# Side-chain swaps in a minibinder for a MarR family regulator

The target was a MarR family winged helix-turn-helix transcriptional regulator from Streptomycetaceae, possibly a single domain of the full protein.

Target sequence: MARQSKAPGEPSPSEAGPVWLRQSIAPKLRLVAKESRTFFEEELSQSGATFATWTTLATLKLEGPMIQRALAKFLSIEGPTLSRHLEAMERRGLVARNREGSDRRAATVALTPEGEQMCTAIEAVALKSQEQMLAGLSGDDIQLLGTLLDRILANVTSR

The site was mostly helical. It offered hydrophobic side chains, including Phe40, Phe51, Trp54, Leu62 and Phe74, alongside the acidic Glu41, Glu63 and Glu123. An 87-residue minibinder met this surface with its first three helices.

Starting binder sequence: SSAFFEFFDNGDDEEDEEAEEEAEQLLRRWLRRLKERKRKAKPGDGAAAARLLSSARQLYFLAFDFSLHFPDSSIFEEAAEFYGELQ

Here is the predicted structure of the unmutated complex.
Amino acid sequence: MARQSKAPGEPSPSEAGPVWLRQSIAPKLRLVAKESRTFFEEELSQSGATFATWTTLATLKLEGPMIQRALAKFLSIEGPTLSRHLEAMERRGLVARNREGSDRRAATVALTPEGEQMCTAIEAVALKSQEQMLAGLSGDDIQLLGTLLDRILANVTSR
Amino acid sequence: SSAFFEFFDNGDDEEDEEAEEEAEQLLRRWLRRLKERKRKAKPGDGAAAARLLSSARQLYFLAFDFSLHFPDSSIFEEAAEFYGELQ
């Protein structure tokens, strides 16, 4: 026997929850999104991380040493932009550039130990920030929240 | 406009849209590379699995930050799904 919303005597607004509660959902979604962005960016900024620095470090950690031209292609940026960025990172001791053999047209970019440590530290900040966002929520709370958000998303999209 | 775009900002054209496309291409390329590494991973190579998980986590957070600026992209949902598949 299936239990669904009943057509005769269909649910009143009180059965779907009070009006003020139902109307509070959209503002809560908006505020959570906005404040989560601010929170995350502030936490990363305090660690010295920028998107550019973090993505460069993480790419080199994933791929290992890379020819500078290949790194620019991977990052989808222009060569001069990457060169300026890498000079700044090199001054901070995060990367090292090394010309291999007689290839005077390319340099290999690699993480230093300090670059490895910074990549790990940024990851730790990001993990801690997510844990703080979800503090006080149980696994069951998070699972229910995800399900409810999926339902709302389906209601407002073609899915 | 923000430090997020400094890397991809190339002037005052349609700056946000161009930066969005470049950042999304980077994140999608990264996801593709991680999926390749997962498929090629040798069973029982715990070091490789740990590196993959760490990189997937970093992609997750970078895609999260990206999605807060550009909510129309699906890259964060895709990165999160992949990260969840790794546990």

All structures and outcomes here were computed, and none was measured. Each candidate was built on and compared with the reference, the best design up to that point. Swaps always refer to binder positions.

## R29H and E77I

Combining R29H in helix 2 with E77I in helix 4 lowered predicted affinity. Binder Arg29 had hydrogen-bonded to the target's Ser76 and the backbones of Lys73 and Phe74. Histidine kept only the packing against Phe74, and the binder shifted on the site. Position 77 made no steady contact before or after, but neither swap could be blamed alone. The starting design remained the reference.

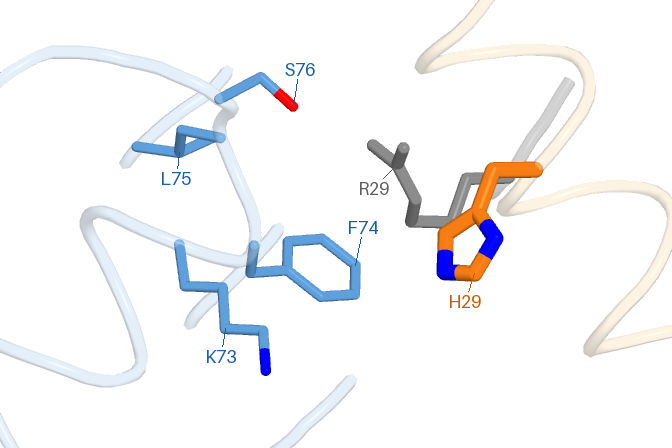
R29H near target Lys73, Phe74 and Ser76, with the old side chain in gray, the new one in orange and target residues in blue. The close-ups each come from a single predicted structure, whose polar contacts are dashed; the text counts only contacts that most of the models share.

## F61Q

With F61Q in helix 3, the candidate was predicted to bind far worse. The phenylalanine had nestled among target Phe40, Trp54, Ala126, Leu127 and Gln130, whereas the glutamine variant could not be placed reliably on the target. A polar amide probably suited this largely hydrophobic pocket poorly, and the swap was dropped.

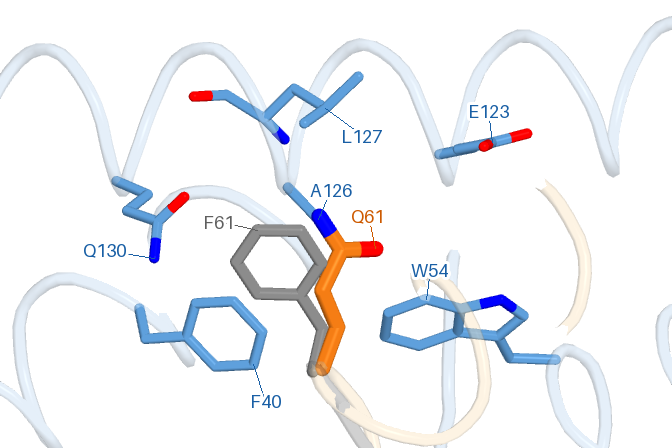
F61Q laid onto the earlier design's pose, among target Phe40, Trp54, Ala126 and Leu127.

## D65Y

The modelled interface improved greatly with D65Y in helix 3. The aspartate had rested against target Phe40 while holding its negative charge close to that of Glu41. Tyrosine touched both and also reached Phe51. The gain plausibly came from removing the repulsion and offering an aromatic ring to aromatic neighbors, although helix 1 also rearranged its contacts. This candidate became the reference.

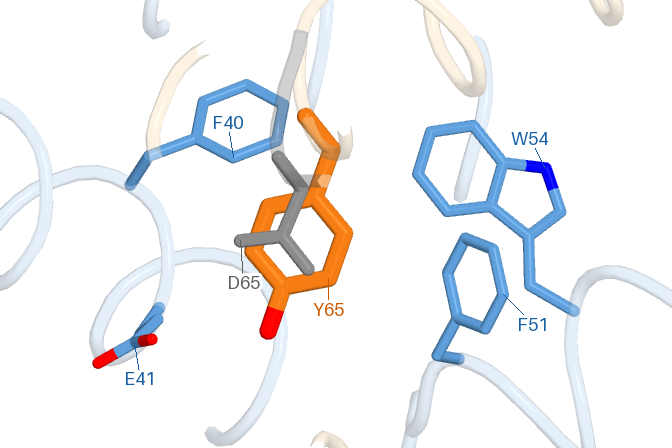
D65Y beside target Phe40, Glu41, Phe51 and Trp54.

## Q58I

Predicted affinity was lower with Q58I in helix 3. Glutamine had only grazed the target around Trp54, Cys119 and Glu123, while isoleucine pressed against the charged Lys61 and Glu123. A side chain unable to form hydrogen bonds may have been a poorer partner for them. Elsewhere, binder Leu34 lost touch with target Leu62. The reference kept its glutamine.

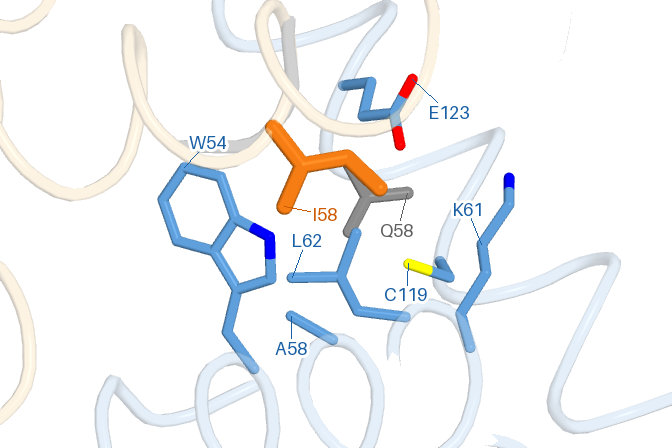
Q58I among target Trp54, Lys61, Cys119 and Glu123.

## F4W and S55N

A candidate carrying F4W in helix 1 and S55N in helix 3 was predicted to bind better. Binder Phe4 had touched target Phe51 and Ile77. The larger tryptophan extended this to Ala52, Thr55 and Leu75 and hydrogen-bonded to the Leu75 backbone, something a phenylalanine ring cannot do. Binder Asn55 settled against target Leu62, which serine had only brushed. Either swap could have driven the gain, and both were carried forward.

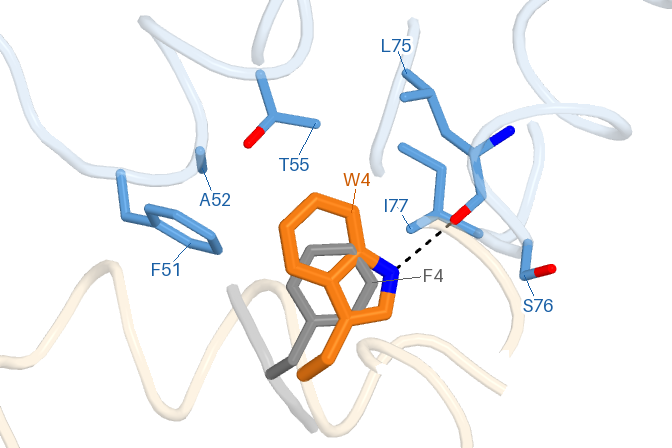
F4W with target Phe51, Ala52, Thr55, Leu75 and Ile77.

## Q58L and L62I

Pairing Q58L with L62I, both in helix 3, left predicted affinity about the same. In the current reference, binder Gln58 hydrogen-bonded to target Trp54, Glu123 and the Cys119 backbone. Leucine traded those bonds for packing against target Trp54, Ala58 and Cys119. At binder position 62, isoleucine retained target Phe51 and Trp54 and added Thr55. Extra packing may have offset the lost bonds, but neither swap was kept.

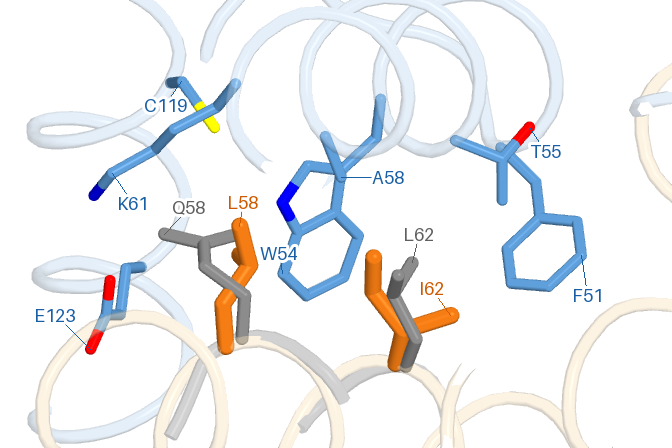
Q58L and L62I facing target Phe51, Trp54, Thr55, Cys119 and Glu123.

## W30M

W30M, in helix 2, raised predicted affinity. Tryptophan had lain against target Ala58, Thr59 and Leu62, and methionine exchanged the Thr59 contact for one with Phe74. Binder Asn55 and Gln58 also gained contact with target Lys61. The slimmer, flexible side chain may have followed this hydrophobic surface more easily than a rigid ring system. Met30 joined the reference.

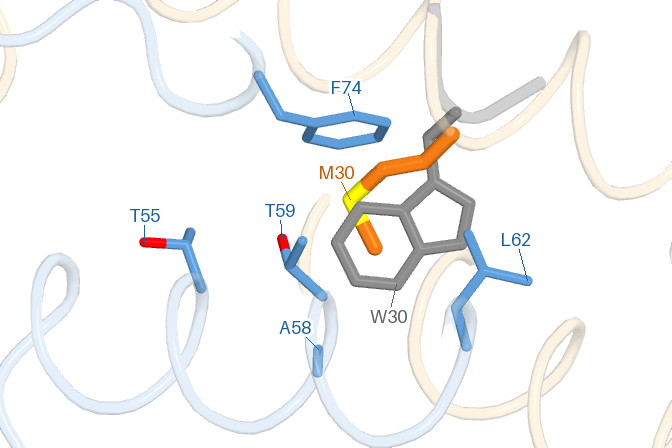
W30M near target Ala58, Thr59, Leu62 and Phe74.

## R29P and F61Y

The modelled interface deteriorated when R29P was combined with F61Y. Proline lost the arginine's hold on target Phe74 and Ser76, and nearby binder Leu26 came away from target Thr55 and Phe74. Binder Tyr61 kept the phenylalanine's contacts and added target Gln130. Proline's tendency to disrupt helices made it the likelier cause, though it was not tested alone. Both swaps were discarded.

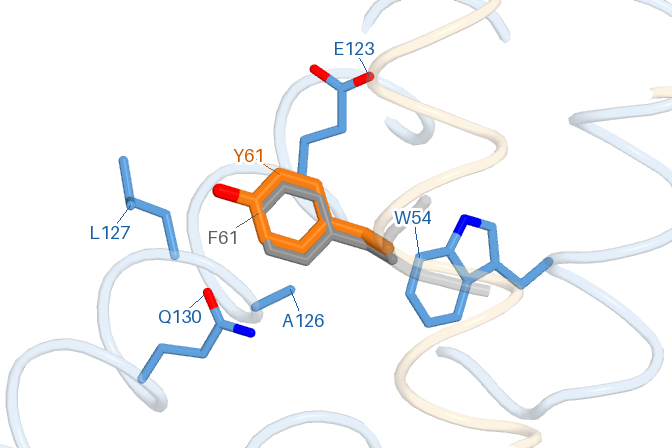
F61Y among target Trp54, Glu123, Ala126, Leu127 and Gln130.

## Q58I and H69Y

Together, Q58I and H69Y in helix 3 were predicted to bind about as well as the reference. Isoleucine gave up the glutamine's hydrogen bonds and touched only target Lys61. Tyrosine, like the histidine before it, leaned on target Arg37 and hydrogen-bonded to Glu41, and it added packing against Glu41. That might have offset a cost from Q58I, but the reference had also changed since that swap was tried alone. The pair was set aside.

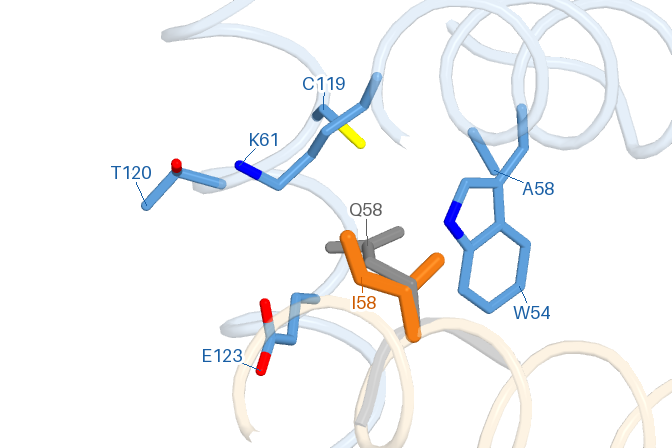
Q58I with target Trp54, Lys61, Cys119, Thr120 and Glu123.

## Y60Q and F61Y

Predicted affinity hardly moved with the adjacent helix 3 swaps Y60Q and F61Y. Binder Tyr60 had only skimmed target Gln130, and glutamine found no lasting partner. Binder Tyr61 matched phenylalanine's contacts with target Trp54, Glu123, Ala126 and Leu127. The pocket seemed to tolerate a hydroxyl when it came with a hydrophobic ring. The reference stayed as it was.

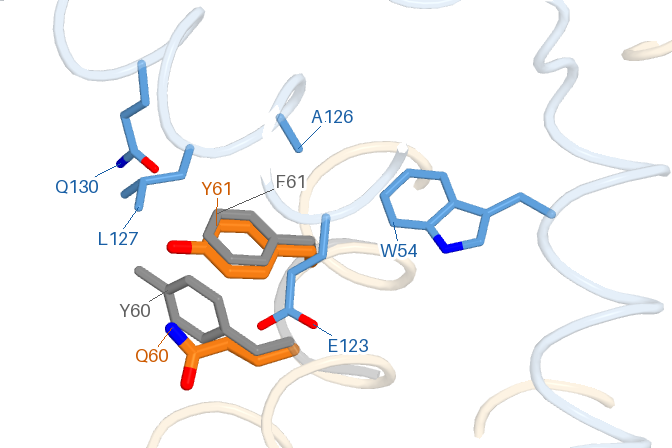
Y60Q and F61Y beside target Trp54, Leu127 and Gln130.

## R29L

On its own, R29L in helix 2 made no appreciable difference to predicted affinity. Leucine stayed against target Phe74 but lost the arginine's hydrogen bonds to that residue's backbone and to Ser76. Those bonds therefore looked dispensable, and their loss alone was unlikely to explain the earlier histidine and proline candidates. The binder retained Arg29.

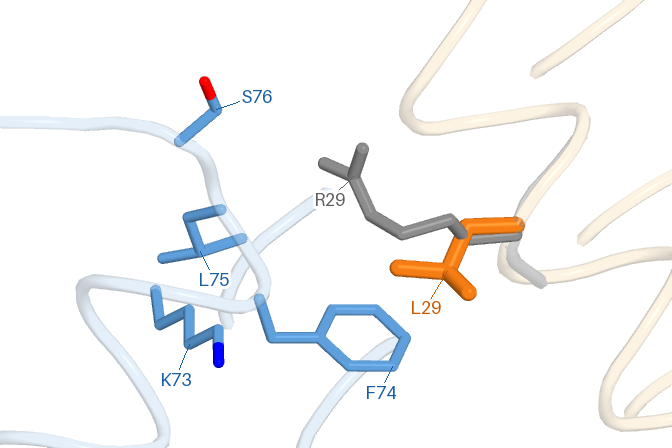
R29L alongside target Lys73, Phe74, Leu75 and Ser76.

## L34K

Predicted affinity was much lower with L34K in helix 2. Like leucine, lysine touched target Leu62, and it even added a salt bridge to Glu63, so its own contacts did not explain the drop. One possibility is that partly burying a charge cost more than the bridge returned. Binder Asn55 and Gln58 also lost their packing against target Lys61. The swap went no further.

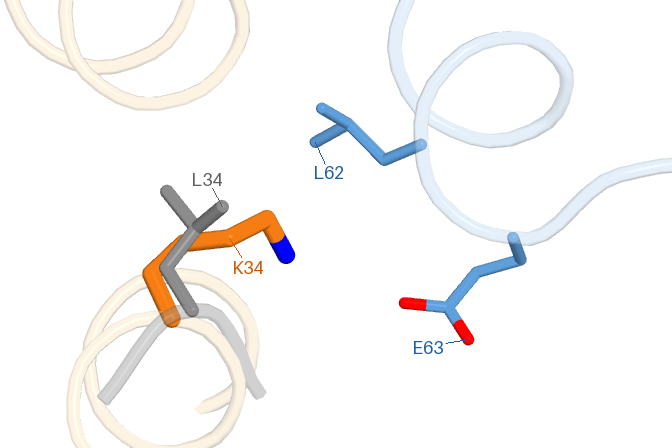
L34K next to target Leu62 and Glu63.

## D9E and F61L

With D9E in helix 1 and F61L in helix 3, the modelled interface improved. Binder Asp9 had scarcely reached target Thr50 and Ala52. Glutamate, one carbon longer, hydrogen-bonded to the former and rested on the latter. Binder Leu61 preserved the contacts with target Trp54, Glu123, Ala126 and Leu127, suggesting that the pocket needed hydrophobic bulk but not necessarily a ring. The two contributions could not be separated, and both swaps entered the reference.

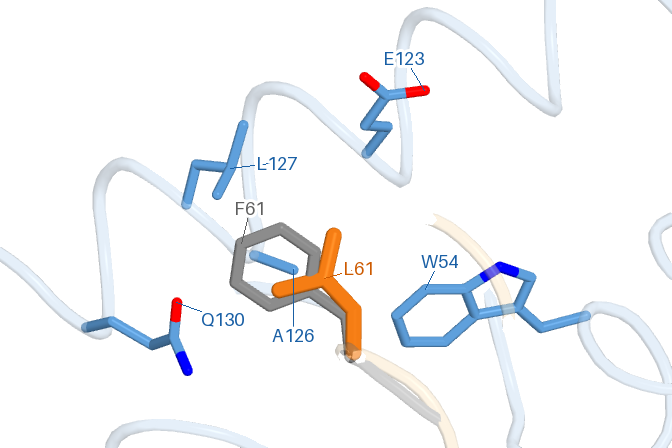
F61L surrounded by target Trp54, Glu123, Ala126 and Leu127.

## R37V

The candidate with R37V in helix 2 was predicted to bind much like the reference. Arginine had touched target Leu62, hydrogen-bonded to its backbone and formed a salt bridge with Glu63. Valine made no persistent contact at all. The arginine's interactions apparently added little, perhaps because water competes well for such polar partners. The swap was not adopted.

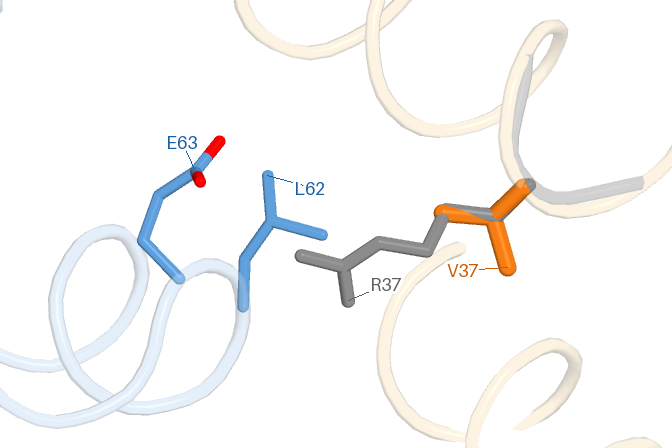
R37V near target Leu62 and Glu63.

## R57K

R57K, in helix 3, left predicted affinity essentially level. Lysine preserved the arginine's packing and salt bridge with target Glu123 and also touched Leu127. Either positive side chain seemed adequate here, and the reference was unchanged.

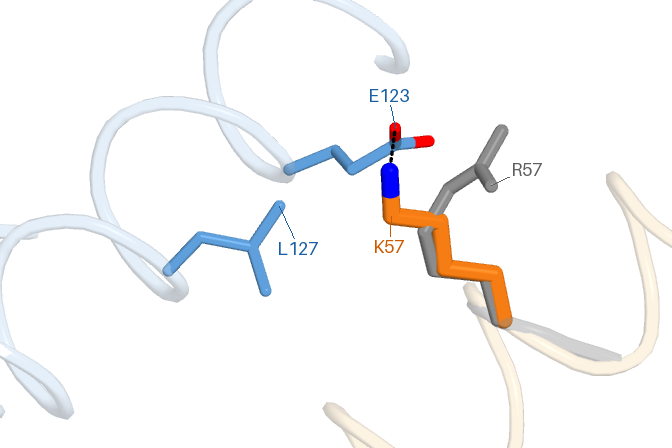
R57K beside target Glu123 and Leu127.

## The best design: F4W, D9E, W30M, S55N, F61L and D65Y

The best design overall carried these six swaps. It was predicted to bind far better than the starting binder, and its interface was modelled with confidence.

Final binder sequence: SSAWFEFFENGDDEEDEEAEEEAEQLLRRMLRRLKERKRKAKPGDGAAAARLLSNARQLYLLAFYFSLHFPDSSIFEEAAEFYGELQ

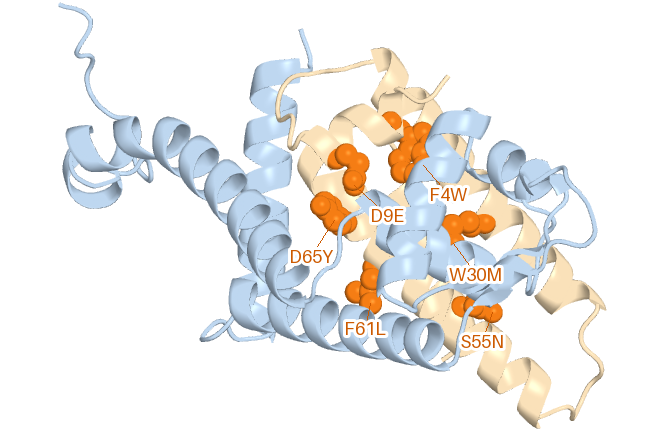
The whole final complex, with the target in pale blue, the binder in pale orange and side chains that differ from the start as orange spheres.

## What this target wants from a binder

The predictions favored broad hydrophobic coverage from three helices. In helix 3, binder position 65 did best with an uncharged aromatic, tyrosine, against target Phe40, Glu41 and Phe51. Position 61 called for hydrophobic bulk, with leucine, phenylalanine and tyrosine all accommodated. In helix 2, flexible methionine at 30 and leucine at 34 suited the surface around target Leu62.

In helix 1, the favored designs had a broad tryptophan at 4 and a glutamate at 9 long enough to reach target Thr50. Like asparagine at 55, these were only tested in pairs. Glutamine at 58 supplied hydrogen bonds and was never bettered, while the binder's arginines at 29, 37 and 57 each accepted a replacement with little predicted effect.

The predictions argued most strongly against aspartate at binder position 65, glutamine at 61 and lysine at 34, even though that lysine formed a salt bridge. With less certainty, they also discouraged isoleucine at 58 and histidine or proline at 29.